# Side-chain swaps in a minibinder for an LpdD-like protein

The target is the LpdD-like chaperone-like domain-containing protein from a Spirochaetota bacterium.

Target sequence: MEIILAYRETKPYRIDVSVMEVGNEIIAIAEGGDKPHIGSIAIAVPCLSLRDNSSPSSTVSVYNFGGHKDDRIASPLADLIARALNRVTVVLAGIHIEHAEEQDIDGILAQMSEINKKIIRKLKNYKL

Starting binder: RIEEMLDPENMASLNLAQVDELKEILRSGDYDVDPIPPDDLPDGAALRVPDRQGDIHFYMKANGETRSFRIRKRQ

Backbone model:
Amino acid sequence: MEIILAYRETKPYRIDVSVMEVGNEIIAIAEGGDKPHIGSIAIAVPCLSLRDNSSPSSTVSVYNFGGHKDDRIASPLADLIARALNRVTVVLAGIHIEHAEEQDIDGILAQMSEINKKIIRKLKNYKL
Amino acid sequence: RIEEMLDPENMASLNLAQVDELKEILRSGDYDVDPIPPDDLPDGAALRVPDRQGDIHFYMKANGETRSFRIRKRQ
């Protein structure tokens, strides 16, 4: 197992992302907020298809624990990494804010969207 | 041991003073620590990523200050 990226932001919300290579597969963990937990697991399998599809694609399966909405974090990241590296990718996501308001959820999702862009840019330079 | 100090768990807790101390510890050991061009990071962010040779690039921005360096084990 080898760490190929670790990224942290402390504001507006605490978010830590790590990406690890395990054989030919990728595992990534997105965690943050007030308490450690895992709220969702997403598995992305790259699709080697199709004419008219000049870019890679993936098929994503998602499991949510106990009513958490972390699938909105796990699923996009898994899809993006799998497409970028052409590897099966597993993402574990758990970002929990005590007494979260809707604006906190929206803020975390916006923050993760920007983090995903930075992570993907760096991963495309990794051993490609 | 040095690899442990930049593990995701430890990196998550580092501040600028601890990073400066880490650089000196690395230099006193078997590592070269060289400056590299900064990455465009938001304030409060840190990034650790290997280069093509396997050396570790580390970037951090806090309170408007940046740290950007490469860690290479001496041969």

Every structure and outcome here is a computer prediction, with nothing measured in a laboratory.

## 1. Arginine in place of Ala12

The binder's helical Ala12 hydrogen-bonds through its backbone to target Arg8. Is arginine here predicted to be deleterious to binding?

Result: No; it is predicted to be advantageous, and joins the parent sequence. Arg12 keeps that bond, packs against target Ala6, Arg8 and Asp16, and hydrogen-bonds to Ser18 and the Val17 backbone. Its longer reach probably helps in this setting.

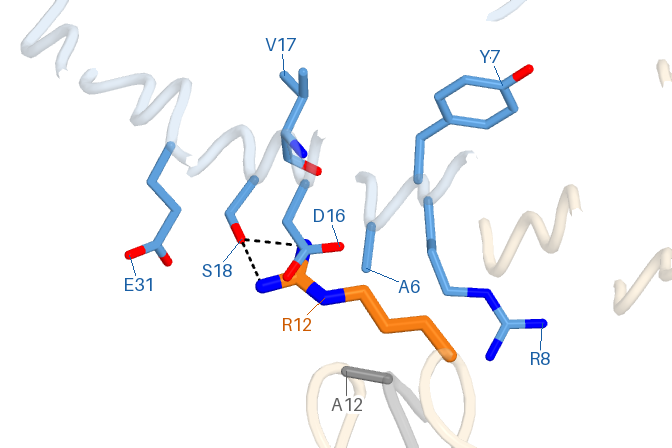
Arginine (orange) in place of Ala12 (gray, overlaid on the new pose), with target residues including Ala6, Arg8 and Asp16 in blue. Dashes in these pictures mark polar contacts in a single prediction; the text goes by what most predictions agree on, which may be fewer bonds.

## 2. Tyrosine in place of Pro50

Pro50, on the binder strand that pairs with the target, rests against target Ile4. Is tyrosine favourable or unfavourable for predicted binding?

Result: Strongly unfavourable. Tyr50 packs against target Ile3 and forms a backbone hydrogen bond with Ile4, but binder Pro8 loses Ile3, and binder Arg12 loses target Ala6 and Asp16. The ring may displace the binder's helix.

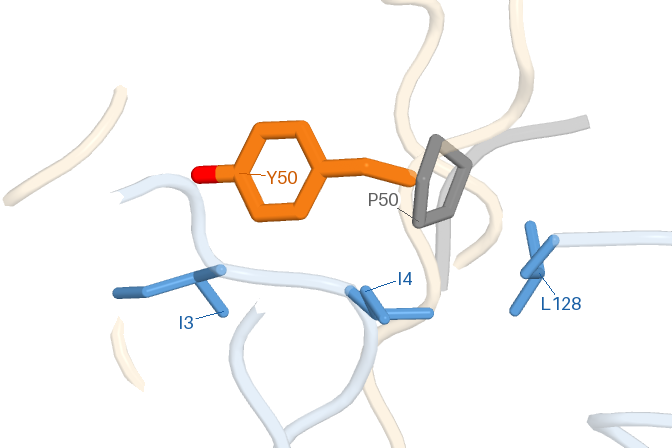
Tyrosine in place of Pro50, beside target Ile3, Ile4 and Leu128.

## 3. Serine in place of Gly44

Gly44 opens the binder's pairing strand, bonding backbone to backbone with target Thr10. Does serine make a predicted better binder, a worse one or an equivalent?

Result: A far worse one, with no reliable placement on the target. The position may need glycine's small size or unusual backbone angles.

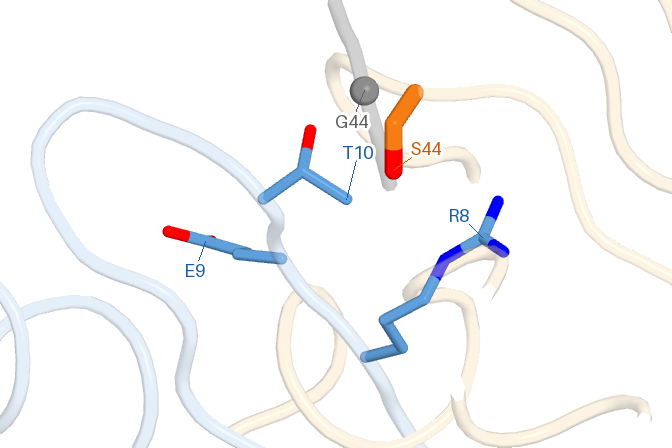
Serine in place of Gly44, overlaid on the parent pose near target Arg8, Glu9 and Thr10.

## 4. Alanine in place of Val49

On the same binder strand, Val49 contacts target Leu5. Is modelled binding impaired by alanine?

Result: Yes, severely, and the docking becomes uncertain. Alanine offers less hydrophobic surface and favours strands less than valine, and either could contribute.

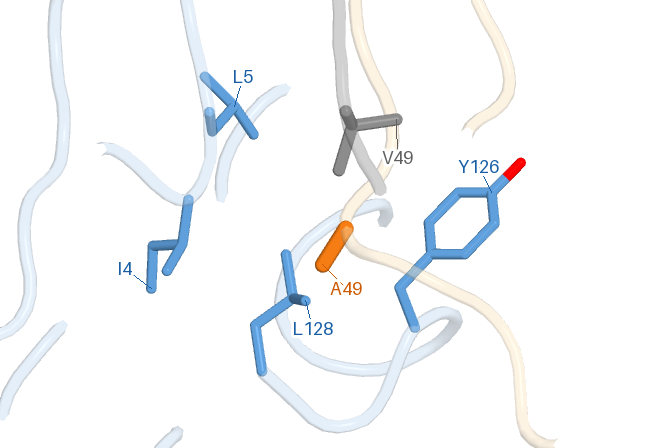
Alanine in place of Val49, overlaid on the parent pose near target Leu5 and Tyr126.

## 5. Threonine in place of Arg12

Binder Arg12 reaches target Ala6, Arg8, Asp16, Val17 and Ser18. Would the threonine mutant be expected to outcompete the parent sequence?

Result: No, plausibly it would lose badly; no convincing complex emerges. Alanine was tolerated, so shortness alone is an unlikely cause. Threonine branches next to the backbone, which may suit this helix poorly.

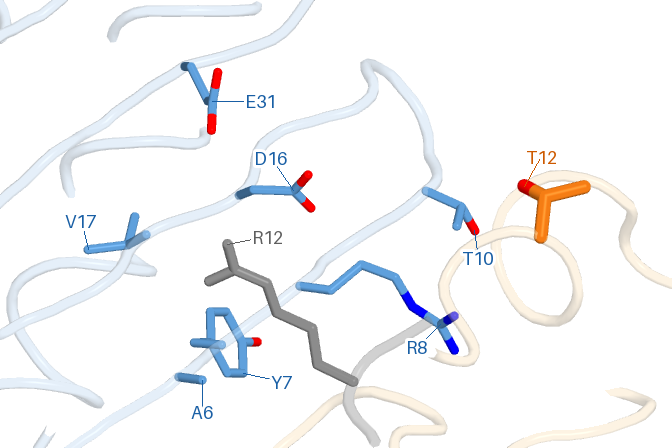
Threonine in place of Arg12, overlaid on the parent pose near target Ala6, Arg8 and Asp16.

## 6. Proline in place of Tyr59

Tyr59, on the binder's next strand, only grazes target Lys122. Briefly: proline and predicted binding?

Result: Impairs it greatly, leaving the binder's placement unresolved. Proline lacks a backbone amide hydrogen and restricts the chain, so damage to the binder's sheet seems likelier than a cost from one faint contact.

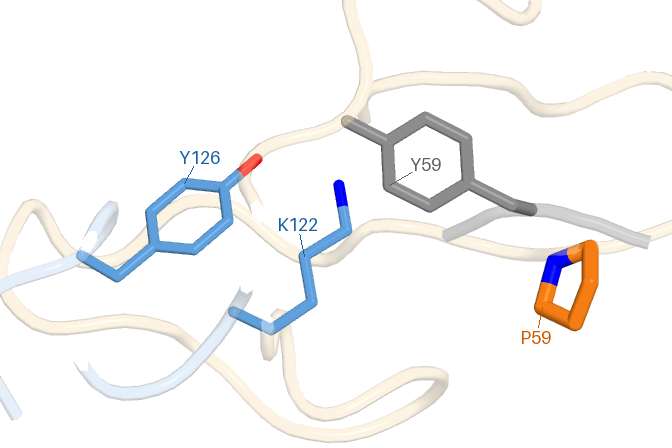
Proline in place of Tyr59, overlaid on the parent pose near target Lys122 and Tyr126.

## 7. Asparagine in place of Leu14

Leu14, in a binder loop, makes marginal contact with target Arg8. Is asparagine deleterious to computed binding?

Result: Yes, highly deleterious, with no dependable docking. The interface contacts do not explain this; leucine may support the binder's own fold.

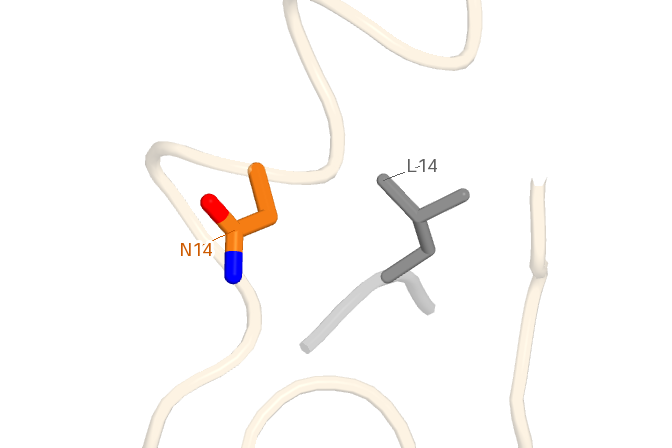
Asparagine in place of Leu14, overlaid on the parent pose, with no target residue near enough to draw.

## 8. Asparagine in place of Ala45

Ala45, on the binder's pairing strand, lies against target Tyr7. Is asparagine favourable or unfavourable for modelled binding?

Result: Very unfavourable, and the arrangement of the complex is uncertain. A larger, polar side chain probably fits poorly against the aromatic ring.

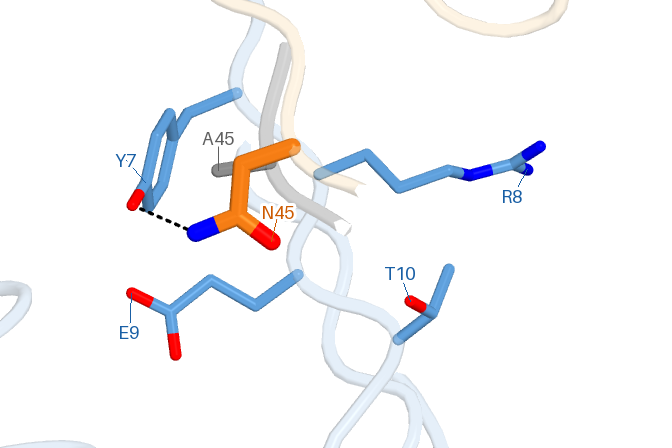
Asparagine in place of Ala45, with target Tyr7, Arg8, Glu9 and Thr10.

## 9. Tryptophan in place of Arg48

Binder Arg48 pairs its backbone with that of target Ala6. With tryptophan, is the prediction a better binder, a worse one or an equivalent?

Result: A better binder, and the swap is carried forward with Arg12. Trp48 retains the backbone bond and adds packing against target Ile3 and Ala6. Its broad ring likely covers this nonpolar patch better than a charged side chain can.

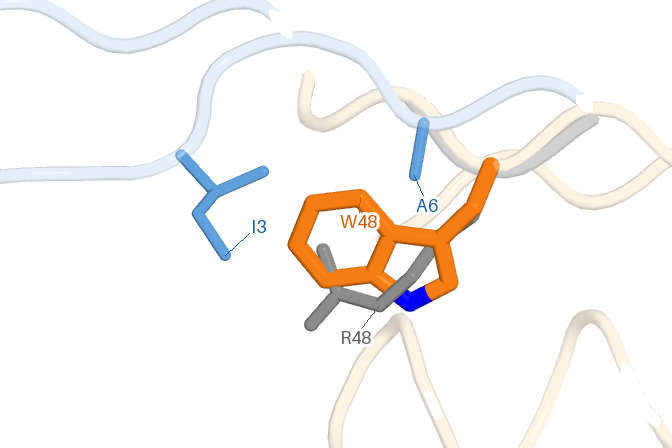
Tryptophan in place of Arg48, beside target Ile3 and Ala6.

## 10. Lysine in place of Asp43

Asp43, in a binder loop, packs against target Lys11 and forms a salt bridge with it. Is predicted binding impaired by lysine?

Result: Yes, heavily. Lys43 finds no lasting contact, and binder Gly44 loses its backbone pairing with target Thr10. Turning attraction into repulsion probably loosens this end of the strand.

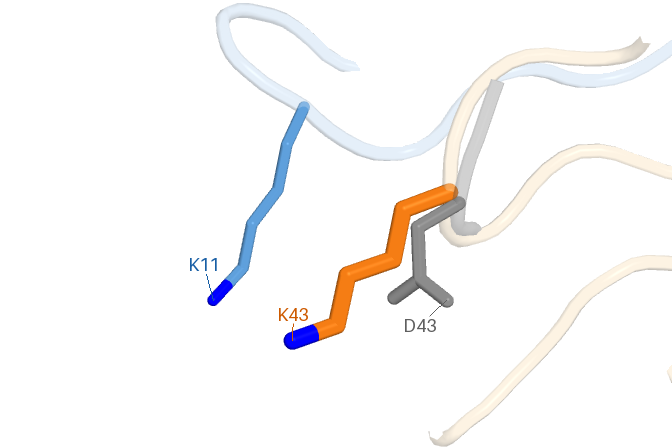
Lysine in place of Asp43, with target Lys11.

## 11. Lysine in place of Leu47

Midway along the binder's pairing strand, Leu47 nestles among target Leu5, Tyr7 and Lys122. Would the lysine mutant be expected to outcompete the parent sequence?

Result: No, plausibly it would lose by a wide margin, as it has no well-defined docking. The swap likely puts a charge into a hydrophobic site, beside the like charge of target Lys122.

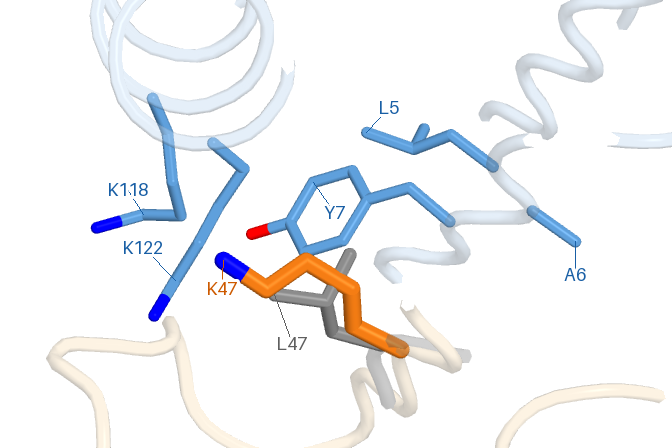
Lysine in place of Leu47, overlaid on the parent pose near target Leu5, Tyr7 and Lys122.

## 12. Leucine in place of Ala46

Binder Ala46 shares a backbone hydrogen bond with target Arg8. Briefly: leucine and modelled binding?

Result: Impairs it sharply. The binder shifts, and Leu46 holds no consistent contact. Binder Arg12 loses its packing against target Arg8 and Asp16, as does binder His57 against target Tyr126. The original arrangement probably lacks room for leucine.

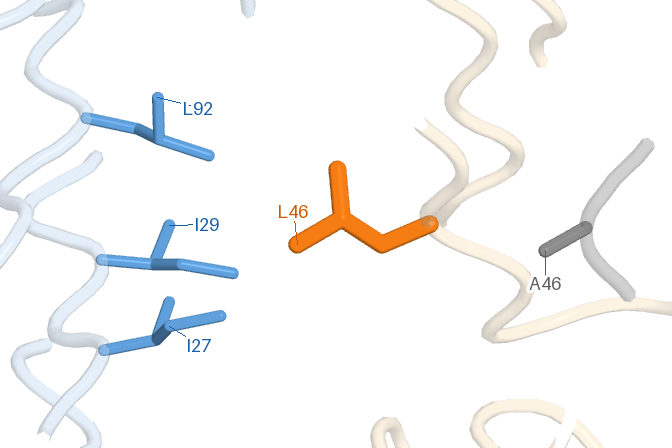
Leucine in place of Ala46, with the old binder overlaid on the new pose near target Ile27, Ile29 and Leu92.

## 13. Arginine in place of Pro50

Binder Pro50 still rests against target Ile4. Is arginine predicted to be deleterious to binding?

Result: No; it is predicted to be advantageous, and joins Arg12 and Trp48 in the parent sequence. Arg50 forms a salt bridge with target Glu2 and a backbone bond with Ile4. Binder Trp48 and Val49 gain packing against target Ile4 and Leu5, respectively. Tyrosine made the same backbone bond, so arginine's charge and flexibility may be the difference, although tyrosine was tried without Trp48.

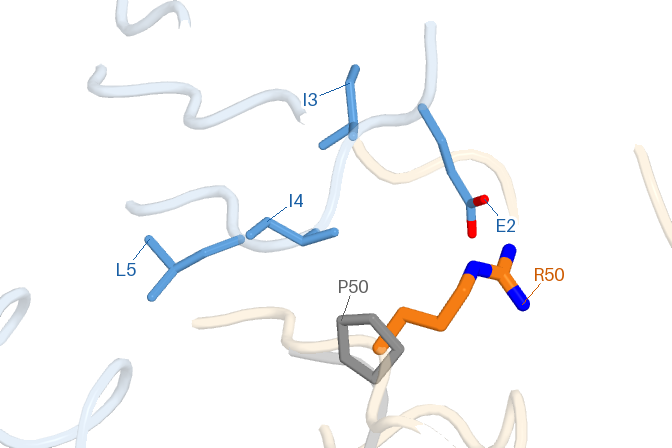
Arginine in place of Pro50, beside target Glu2, Ile3, Ile4 and Leu5.

## 14. Phenylalanine in place of Glu9

The binder's helical Glu9 forms a salt bridge with target Arg8. Is phenylalanine favourable or unfavourable for computed binding?

Result: Neither; it looks neutral and is not kept. Phe9 packs against target Ile3 and Ser18, while binder Ser13 hydrogen-bonds to target Arg8. Binder Arg12 gains a salt bridge with target Asp16 but sheds other contacts. Gains and losses apparently cancel.

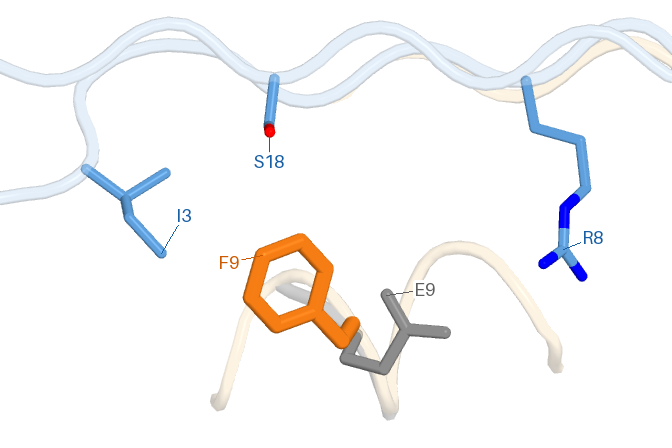
Phenylalanine in place of binder Glu9, with target Ile3, Arg8 and Ser18.

## 15. Serine in place of Asp39

Asp39, in a binder loop, forms salt bridges with target Arg121 and Lys122. Is the serine mutant predicted to bind better, worse or equivalently?

Result: Equivalently, so Asp39 stays. Ser39 hydrogen-bonds to target Lys122. That may suffice because salt bridges exposed to water often contribute little.

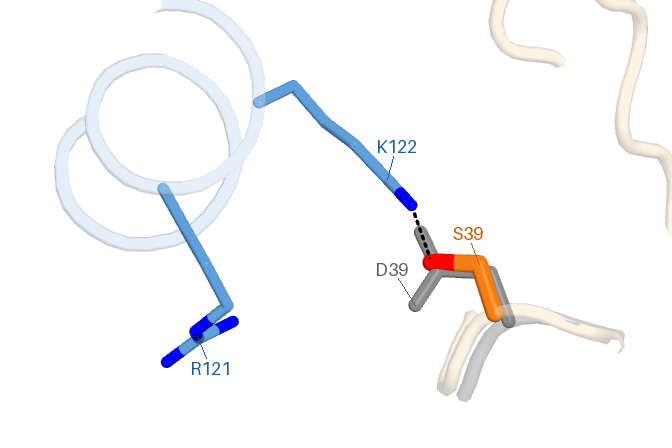
Serine in place of Asp39, with target Arg121 and Lys122.

## 16. Asparagine in place of Arg12

Binder Arg12 now touches target Ala6 through Arg8 and Asp16 through Ser18, with its charge close to that of Arg8. Is modelled binding impaired by asparagine?

Result: No, it is preserved, though the parent sequence keeps arginine. Asn12 hydrogen-bonds to the backbone of target Ala6, which binder Pro8 now also touches. Relief of repulsion may offset the lost contacts, or Trp48 and Arg50 may leave the binder less reliant on this position.

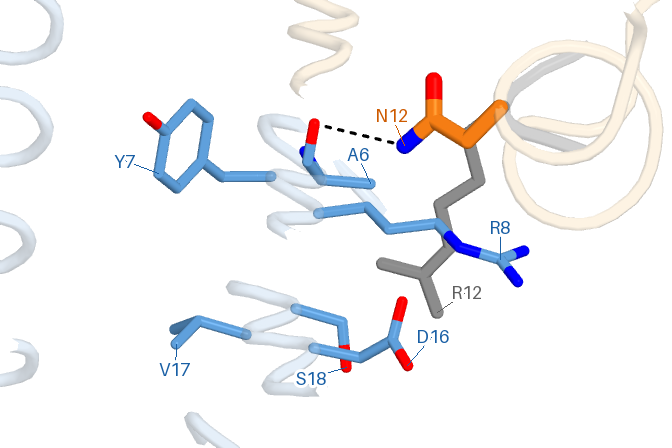
Asparagine in place of Arg12, with target residues including Ala6, Arg8 and Asp16.

## 17. Valine in place of Pro42

Pro42, in a binder loop, leans on target Glu9. Would the valine mutant be expected to outcompete the parent sequence?

Result: Plausibly not; they look evenly matched, and proline stays. Val42 makes the same contact, suggesting that either compact nonpolar side chain serves.

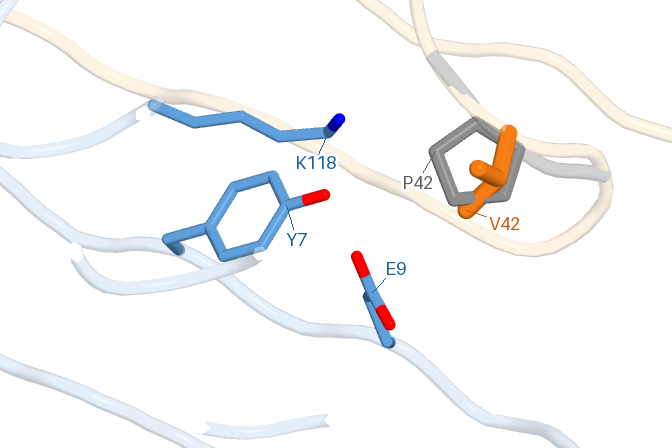
Valine in place of Pro42, with target Tyr7, Glu9 and Lys118.

## What this target wants

The best design carries Arg12, Trp48 and Arg50. It is predicted to bind far better than the starting binder, with a confidently modelled interface.

Final binder: RIEEMLDPENMRSLNLAQVDELKEILRSGDYDVDPIPPDDLPDGAALWVRDRQGDIHFYMKANGETRSFRIRKRQ

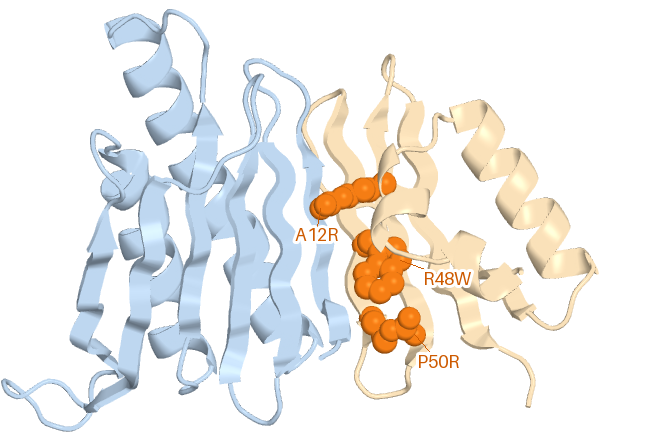
The final complex, with the target pale blue, the binder pale orange and the changed side chains as orange spheres.

The predictions favour a binder strand, residues 44 to 50, paired with the target's backbone from Thr10 to Ile4. They prefer small residues at binder positions 44 to 46, followed by hydrophobic ones: Leu47 against target Leu5 and Tyr7, Trp48 over target Ile3, and Val49 against target Leu5. Complementary charges flank this stretch, with binder Asp43 facing target Lys11 and binder Arg50 facing target Glu2.

At binder position 12, arginine is favoured over alanine, and asparagine matches it in the final setting. Binder positions 9, 39 and 42 tolerate the swaps tried. The predictions argue against enlarging binder residues 44 to 46, placing lysine at 43 or 47, trimming Val49, or using threonine at 12 or tyrosine at 50. They also disfavour asparagine at 14 and proline at 59, where the binder's own fold may be at stake.